An isoleucine in a surface loop marked the site that a nanobody was designed to cover on a glycosyl hydrolase from a candidate division KSB1 bacterium. All structures and binding effects described here were predicted from computer models rather than measured.

Target sequence: MIYAVGIDPRNPKNMSAVGWGAGVMVSIDGGATWQDRSAGLPVRNCYETAFDANQAGRLWVATFEEGVFYSDDFGRTWQDAGMHGAIVFDLVFLQTK

Starting nanobody sequence: QVQLVESGGGLVQPGGSLRLSCAASGFTLSDNYASWVRQAPGEGFEWVSSINPGGRTYDGDSAKGRFTTSRDDAKNTLYLQMSNLQPEDTGVYYCATLTPPGPGPLERSWGQGTQVTVSS

Predicted starting complex, target first:
Amino acid sequence: MIYAVGIDPRNPKNMSAVGWGAGVMVSIDGGATWQDRSAGLPVRNCYETAFDANQAGRLWVATFEEGVFYSDDFGRTWQDAGMHGAIVFDLVFLQTK
Amino acid sequence: QVQLVESGGGLVQPGGSLRLSCAASGFTLSDNYASWVRQAPGEGFEWVSSINPGGRTYDGDSAKGRFTTSRDDAKNTLYLQMSNLQPEDTGVYYCATLTPPGPGPLERSWGQGTQVTVSS
């Protein structure tokens, strides 16, 4: 089950997808092929993803229960942004942490 | 019909206490993740605290040491016990829910909020 898809507004060929047990998948070819970029996340249950509107190259992912993460290298490494247990309605709210 | 109704807000003096309630109907609250979120006038939303289906609680930075989140499964109700309230705690408090991971659709809900005002 895929819960959300993100499209990079600066390069629409760059995409992300998240879901139930799916972790984070990324594409650099507009969705024709996908790579699993879940290494470094605490769980594979993710439900929101978006590219940062203000910082080029930053990709956000919300996990069930284990917080919000961002990557500046297209999912190769992930940084814990906190909010463990928070319910995310829109990743825009994360900018006010 | 799914509903979340917050109550228990009001006017209190600094250092005071309030207990907020969030009554859920149309679904089983303990099958879901649940959170308290607040919004001060002219500001964005701030996550306060959460509870998972198993009863484990999570606190945001503003809640640690002062607020306690609990759930009464028999009453299908979420609670926020607030103590040592300060003016910066003023705002509208909302409860929100998220369905657990699974094959069904992802659903999120929130209520209309209850006003908390801390002023001398």
């Amino acid at each position: 089950m895929i819960y959300a898809v993100g499209i990079d507004p600066r390069n629409p060929k760059n995409m992300s997808a998240v879901g139930w047990g799916a972790g984070v998948m990324v594409s650099i070819d507009g969705g024709a092929t996908w790579q699993d970029r879940s290494a470094g996340l605490p769980v594979r249950n993710c439900y929101e993803t978006a590219f940062d509107a203000n910082q080029a190259g930053r990709l956000w992912v919300a996990t069930f229960e284990e917080g919000v993460f961002y990557s500046d290298d297209f999912g190769r490494t992930w940084q814990d942004a906190g909010m463990h247990g928070a319910i995310v309605f829109d990743l825009v709210f994360l900018q006010t942490k | 019909q799914v509903q979340l109704v917050e109550s228990g807000g009001g006017l209190v003096q600094p250092g005071g206490s309030l207990r907020l309630s969030c009554a859920a109907s149309g679904f089983t609250l303990s099958d879901n993740y649940a959170s308290w979120v607040r919004q001060a006038p002219g500001e964005g939303f701030e996550w306060v605290s959460s509870i998972n289906p198993g009863g484990r609680t999570y606190d945001g930075d503003s809640a640690k040491g002062r607020f306690t989140t609990s759930r009464d499964d028999a009453k299908n109700t979420l609670y926020l016990q607030m103590s040592n309230l300060q003016p910066e705690d003023t705002g509208v408090y909302y409860c929100a829910t998220l369905t657990p991971p699974g094959p069904g659709p992802l659903e999120r809900s929130w209520g209309q909020g209850t006003q908390v005002t801390v002023s001398s």

Residues are numbered sequentially along each chain, not by an antibody convention. In the starting model, that isoleucine, the target's Ile87, lay against the binder's Tyr33 and Ser35 from CDR1 and Leu98 and Arg108 from CDR3. CDR3 also reached the target's aromatic Tyr3, Trp20, Tyr47 and Phe64, while CDR2 met its Glu65, His84 and Gly85. Each variant was made by mutating the best design so far and was compared with it.

Tyr58Pro + Leu98Tyr gave a large predicted loss. In CDR2, Tyr58 had hydrogen-bonded to the target's Glu65 and rested on His84 and Gly85, while Leu98 had fitted against the target's Tyr47, Phe64 and Ile87. The variant could not be placed reliably. Proline cannot donate that hydrogen bond, and tyrosine may crowd the leucine's space, but the two effects could not be separated.

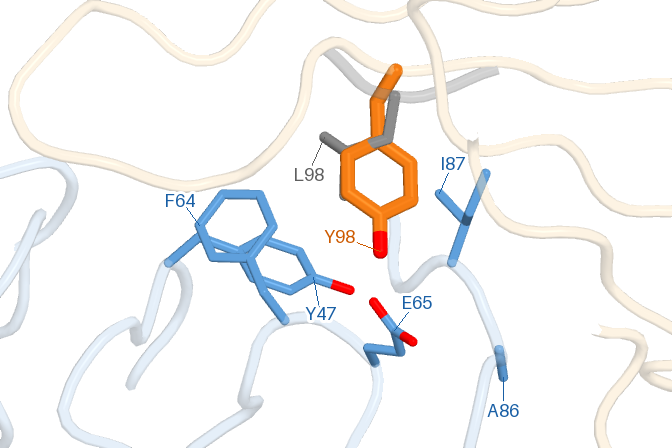
Leu98Tyr, laid onto the earlier pose near the target's Tyr47, Phe64 and Ile87, with the old side chain gray, the new one orange and target residues blue. Throughout, dashed lines are the polar contacts of just the one model drawn; the text follows the consensus of the predictions, so the two can differ.

With Tyr33Asp, predicted affinity was lower. The tyrosine had covered the target's Phe64 and Ile87 and both touched and hydrogen-bonded to Glu65. No dependable pose emerged, but aspartate plausibly offered too little surface to the hydrophobic residues while bringing a negative charge toward the glutamate.

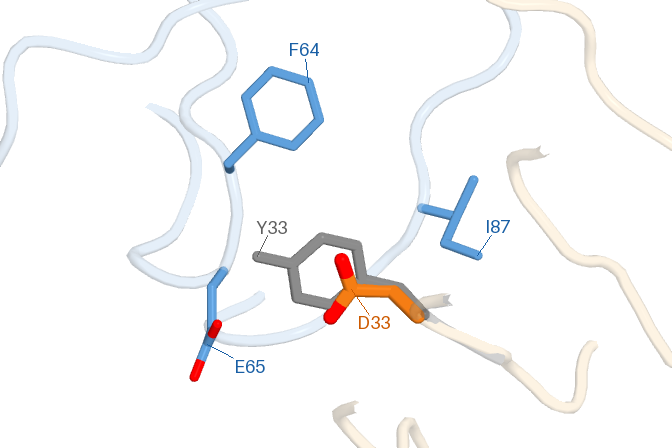
Tyr33Asp, laid onto the earlier pose beside the target's Phe64, Glu65 and Ile87.

Ala34Ser + Ser35Asp was predicted to be advantageous and became the best design so far. Position 34 only grazed the target's Ile87, before and after. Ser35 had simply rested against Ile87, whereas Asp35 also reached Ala86 and hydrogen-bonded to the Ile87 backbone. A carboxylate is a good acceptor for a backbone NH, which may explain the gain, although neither mutation was tested alone. Elsewhere, the binder's Trp47 lost contact with the target's Gly85, and Arg108 gave up a hydrogen bond to the target's Val88 backbone.

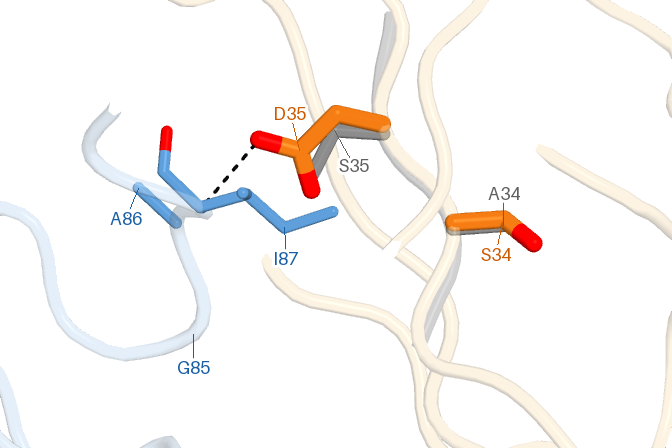
Ala34Ser + Ser35Asp beside the target's Gly85, Ala86 and Ile87.

Ser50Glu lowered predicted affinity sharply. This CDR2 serine had sat against the target's Gly85 and hydrogen-bonded to its backbone. Glycine lets a partner approach closely, so there may have been no room for a long, charged side chain, though the variant's position on the target was uncertain.

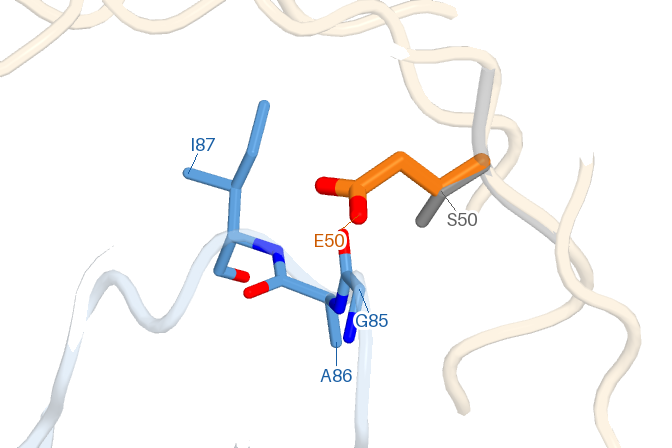
Ser50Glu, laid onto the earlier pose near the target's Gly85, Ala86 and Ile87.

A large predicted loss followed Asn52Pro. The asparagine, also in CDR2, had lain against the target's Glu65 and formed a hydrogen bond with it. Modelling found no convincing arrangement for the variant. Proline has no donor to offer a carboxylate, and its ring may also have distorted the binder's loop.

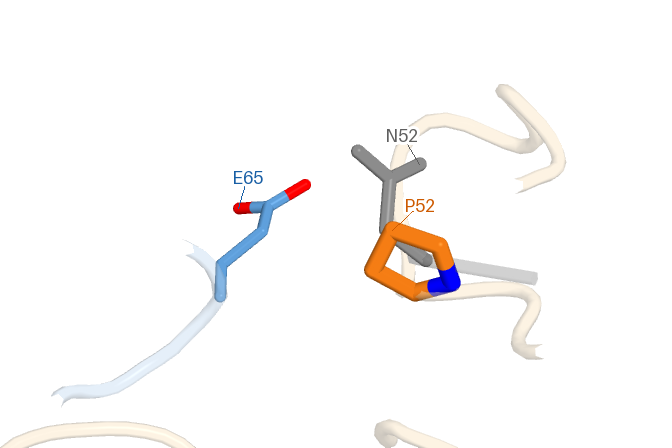
Asn52Pro, laid onto the earlier pose next to the target's Glu65.

Asp35Leu was predicted to be very damaging. Leucine still touched the target's Ile87, but the Ala86 contact and the hydrogen bond to the Ile87 backbone disappeared. Although a hydrophobic side chain might seem a natural neighbor for isoleucine, the result suggested that this position was better used to satisfy the polar main chain.

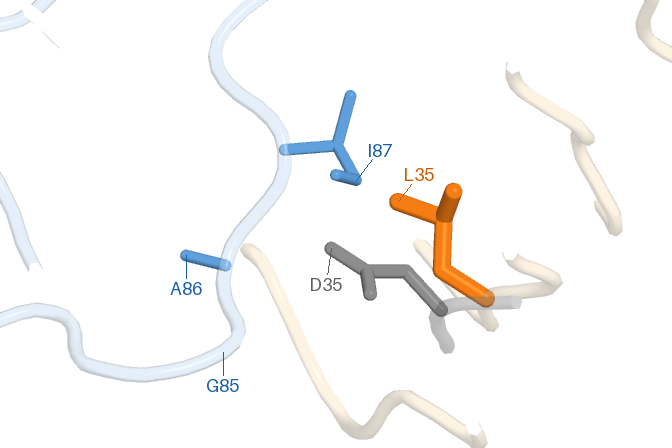
Asp35Leu beside the target's Gly85, Ala86 and Ile87.

For Leu106Ser, the outcome was a predicted loss. This CDR3 leucine had spanned the target's Tyr3, Tyr47 and Phe64, whereas serine reached only Tyr3. The binder's Pro101 also shifted from the target's Asn45 and Phe64 to Tyr3 and Trp20, and Gly102 lost its backbone hydrogen bond to Tyr3. The leucine's bulk probably both covered the aromatic patch and steadied the loop.

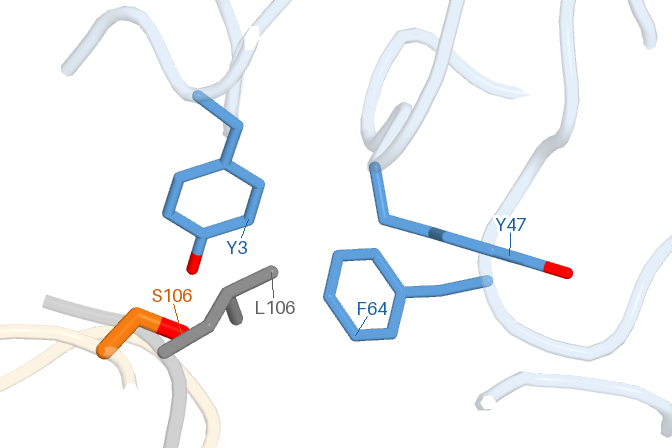
Leu106Ser facing the target's Tyr3, Tyr47 and Phe64.

Leu106Phe was predicted to be tolerated, with no clear change, and the leucine was retained. Phenylalanine kept the contacts with the target's Tyr3 and Tyr47 but not Phe64. The binder's Pro101 left the target's Asn45 and replaced Pro103 against Trp20. Taken with the serine result, this suggested a need for hydrophobic bulk, with some freedom in shape.

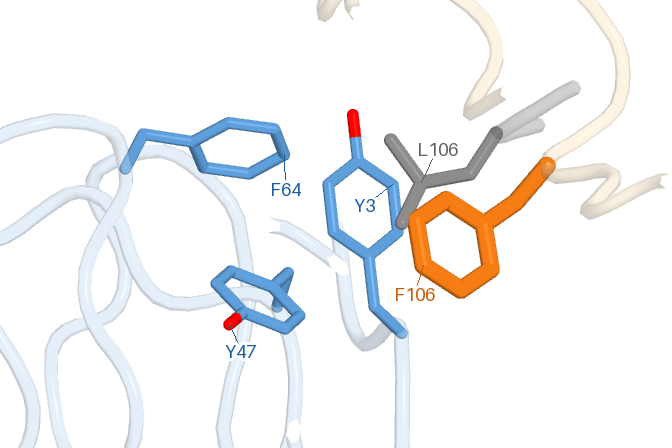
Leu106Phe facing the target's Tyr3, Tyr47 and Phe64.

Predicted affinity was much lower with Tyr33Leu. In the best design so far, Tyr33 lay against the target's Phe64, Glu65 and Ile87, though it no longer made its initial hydrogen bond. The leucine variant yielded no trustworthy pose. A branched, nonpolar side chain was apparently a poor substitute for a flat ring with a polar edge.

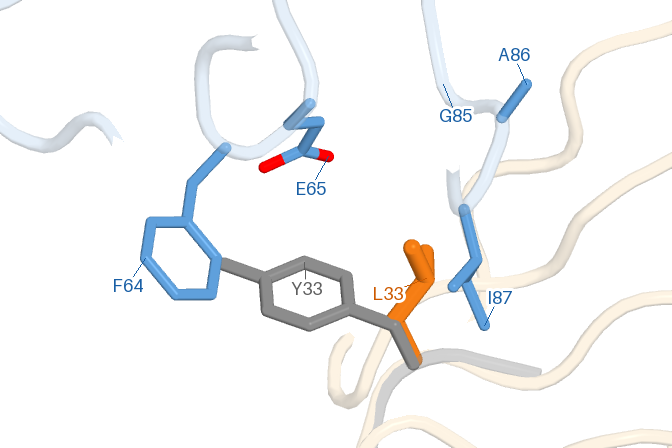
Tyr33Leu, laid onto the earlier pose near the target's Phe64, Glu65 and Ile87.

Leu98Phe brought a predicted loss. Phenylalanine touched the same target residues as leucine, namely Tyr47, Phe64 and Ile87, so the contacts alone did not explain it. The larger, more rigid ring may have fitted less comfortably among them, even though the same substitution had been tolerated at position 106.

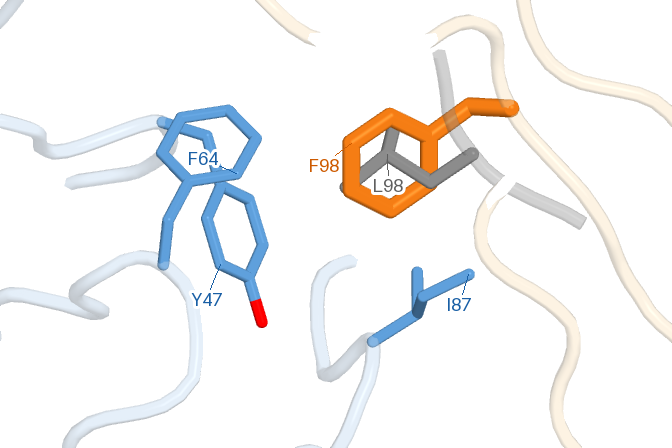
Leu98Phe among the target's Tyr47, Phe64 and Ile87.

Tyr33Phe was predicted to be highly damaging. Only the hydroxyl was removed from the ring that had met the target's Phe64, Glu65 and Ile87, yet the complex could no longer be modelled with confidence. Aromatic character alone seemed insufficient, perhaps because the glutamate favored a polar neighbor.

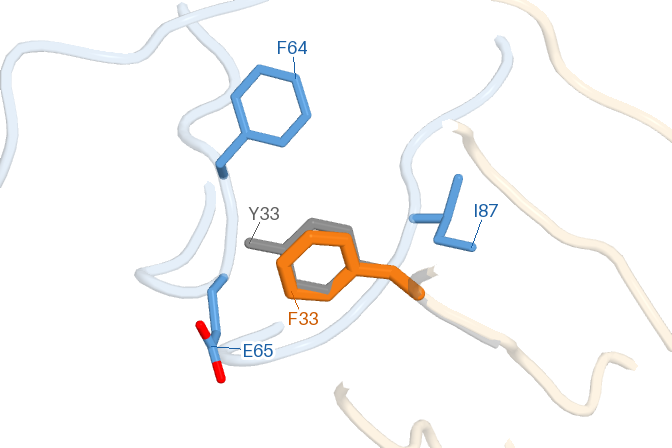
Tyr33Phe, laid onto the earlier pose beside the target's Phe64, Glu65 and Ile87.

Arg108Leu produced a large predicted loss. The CDR3 arginine had formed a salt bridge with the target's Glu48, which leucine cannot do. Leaving that acidic group without a partner was a likely cause, although the variant had no reliable pose in which to check this.

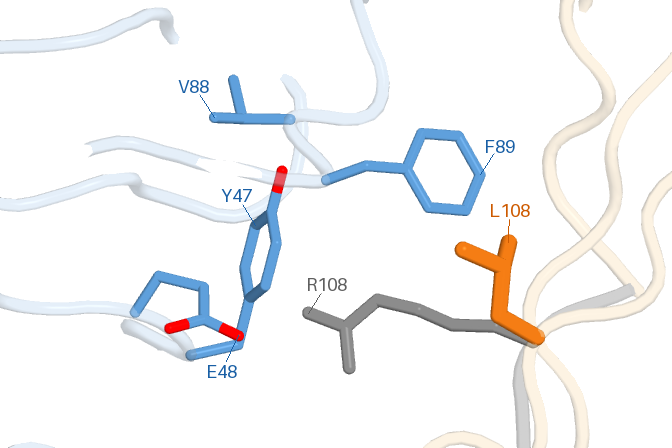
Arg108Leu, laid onto the earlier pose near the target's Tyr47, Glu48, Val88 and Phe89.

Thr97Ile, also in CDR3, lowered predicted affinity. Threonine had only brushed the target's Ile87, and isoleucine added just a glancing contact with Phe89. Meanwhile, the binder's Pro101 moved from the target's Asn45 to Trp20. A similar shift had been tolerated with Leu106Phe, so the contacts offered no clear explanation.

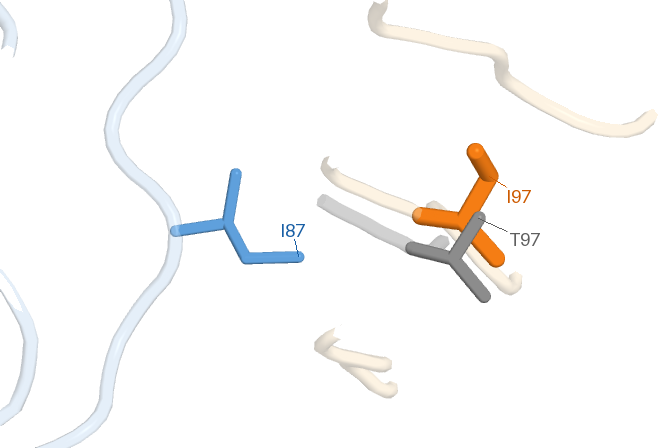
Thr97Ile near the target's Ile87.

With Tyr33His, predicted affinity was higher, and this variant became the best design so far. Histidine kept the contacts with the target's Phe64, Glu65 and Ile87. In the binder's framework, Phe45 gained a contact with the target's Gln95, and Trp47 with Val88. Like tyrosine, histidine combines a flat ring with polarity, which aspartate, leucine and phenylalanine do not. Its smaller ring may have let the binder settle more favorably, although no hydrogen bond from it was modelled.

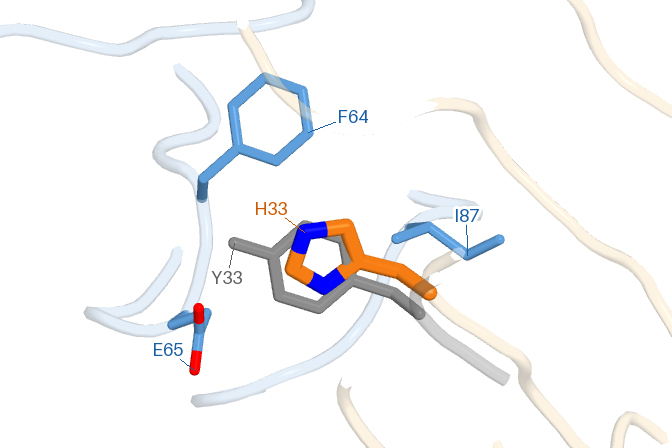
Tyr33His beside the target's Phe64, Glu65 and Ile87.

Thr99Ser gave a predicted gain and was carried forward as well. Both threonine and serine made only marginal contact with the target's Phe64, so the interface did not account for the difference. Removing the methyl branch may have eased the conformation of CDR3.

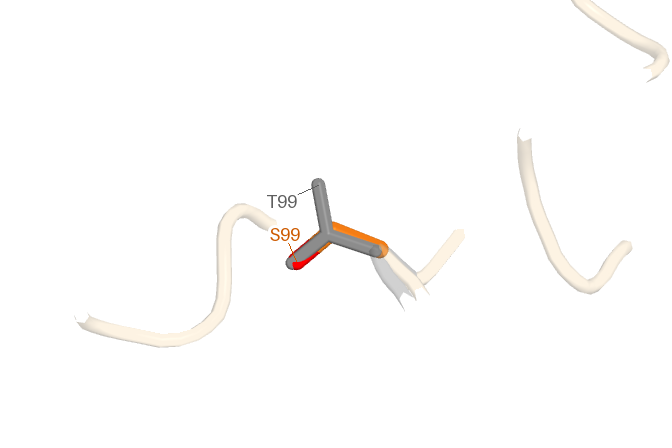
Thr99Ser, with no target residue close enough to be drawn.

Leu98Val + Pro101Arg was predicted to be severely damaging. Leu98 had nestled against the target's Tyr47, Phe64 and Ile87, and Pro101 against Asn45 and Phe64. The variant's placement was unresolved. Valine may have been too short to fill the space, or arginine may have loosened a loop that proline had stiffened, and either could have been responsible.

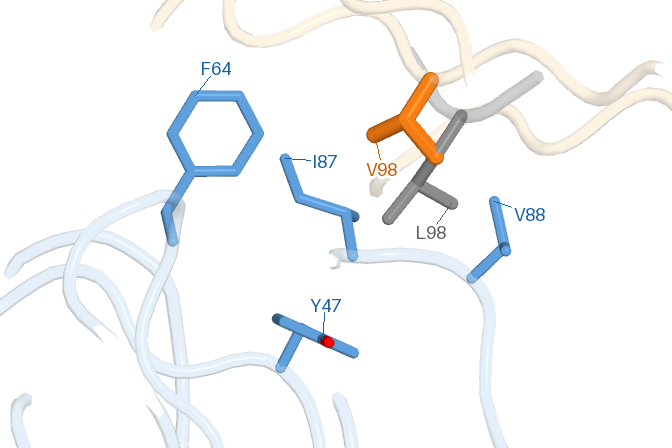
Leu98Val, laid onto the earlier pose near the target's Tyr47, Phe64, Ile87 and Val88.

Predicted affinity fell steeply with His33Phe + Tyr58Ile. His33 had contacted the target's Phe64, Glu65 and Ile87, while Tyr58 had hydrogen-bonded to Glu65 and lain against it, His84 and Gly85. No credible pose was obtained. Both mutations replaced a polar neighbor of the glutamate with a nonpolar one, a plausible cause, though their shares were unknown.

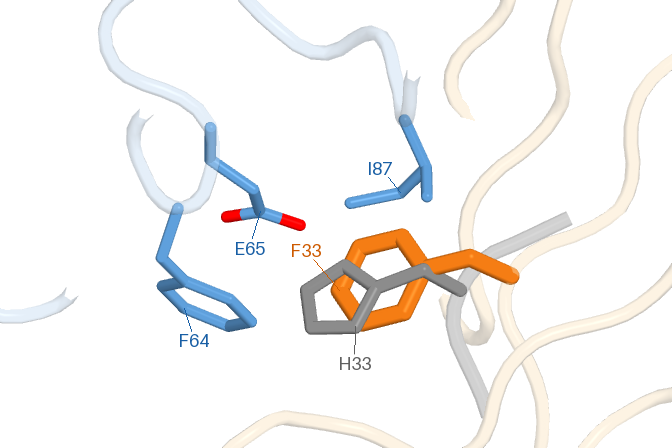
His33Phe, laid onto the earlier pose beside the target's Phe64, Glu65 and Ile87.

Asn52Glu + Tyr58Lys led to a large predicted loss. Both original residues had hydrogen-bonded to the target's Glu65. Now Glu52 pressed a like charge against it, and Lys58 only skimmed Glu65, His84 and Gly85. The binder's Arg108 traded a hydrogen bond to the target's Ile87 backbone for a salt bridge with Glu48, and its Phe45 lost the target's Val92. Repulsion and the missing hydrogen bonds probably contributed, and the lysine formed no compensating salt bridge.

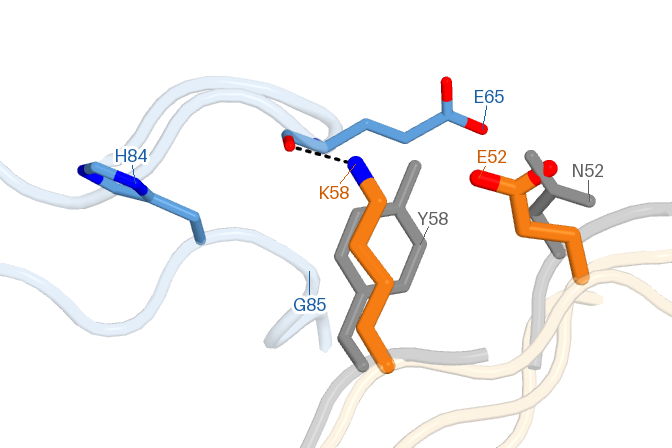
Asn52Glu + Tyr58Lys near the target's Glu65, His84 and Gly85.

His33Phe on its own left predicted affinity far lower. In a changed pose, phenylalanine lay against the target's Ile2 instead of Phe64, Glu65 and Ile87, and the binder's framework Trp110 lost the target's Val88 and Leu91. This mutation was thus sufficient for a large predicted loss without Tyr58Ile, supporting the inference that position 33 needed a polar ring.

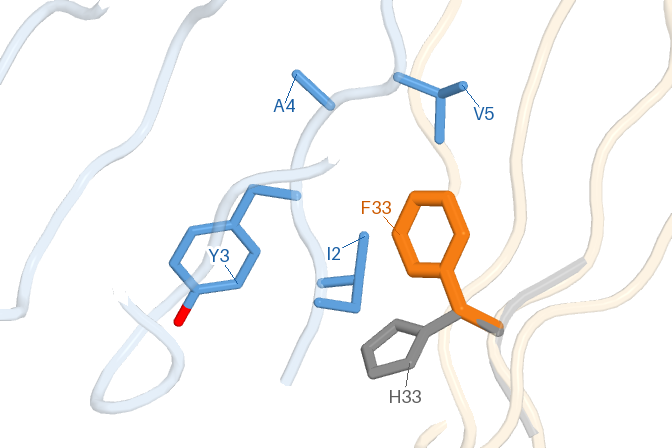
His33Phe near the target's Ile2, Tyr3, Ala4 and Val5, with the old binder laid onto the new pose.

The best design overall carried Tyr33His + Ala34Ser + Ser35Asp + Thr99Ser. Its interface was modelled with confidence, and its predicted affinity was much higher than that of the starting nanobody.

Final nanobody sequence: QVQLVESGGGLVQPGGSLRLSCAASGFTLSDNHSDWVRQAPGEGFEWVSSINPGGRTYDGDSAKGRFTTSRDDAKNTLYLQMSNLQPEDTGVYYCATLSPPGPGPLERSWGQGTQVTVSS

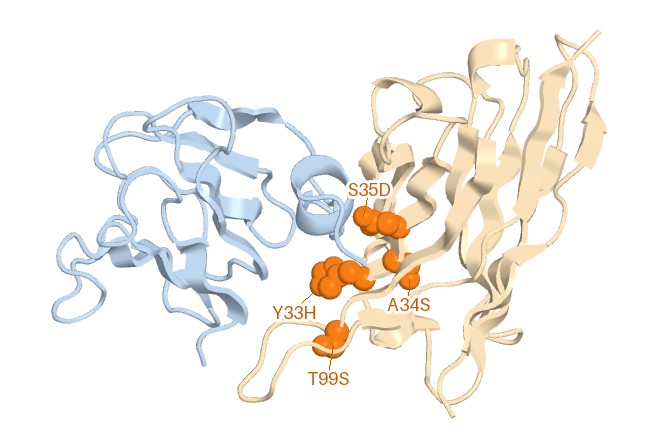
The whole final complex, with the target pale blue, the binder pale orange and the side chains that differ from the start as orange spheres.

For this target, the predictions favored a binder that covered the hydrophobic surface around Ile87 and Phe64 while satisfying the polar groups beside it. Binder position 33 called for a polar ring, preferably histidine. Aspartate at 35, introduced with Ser34, paired with the target's Ile87 backbone, and a small serine at 50 with the Gly85 backbone. Asn52 and Tyr58 supplied hydrogen bonds to the target's Glu65.

In CDR3, the predictions favored leucine at 98, serine at 99, and leucine or phenylalanine at 106 against the target's aromatic patch. Arginine was preferred at 108, where in the final model it bonded to the target's Ile87 backbone and formed a salt bridge with Asp90. The binder's framework Val37, Phe45, Trp47 and Trp110 completed the interface along the target's Met83 to Lys97 stretch, though they were never varied.

The changes to avoid, by these predictions, were nonpolar side chains at binder positions 33, 35 and 108, a long acidic one at 50, added bulk at 97 or 98, and a small polar one at 106. Removing hydrogen-bond donors from beside the target's Glu65, or placing a negative charge there, was likewise disfavored.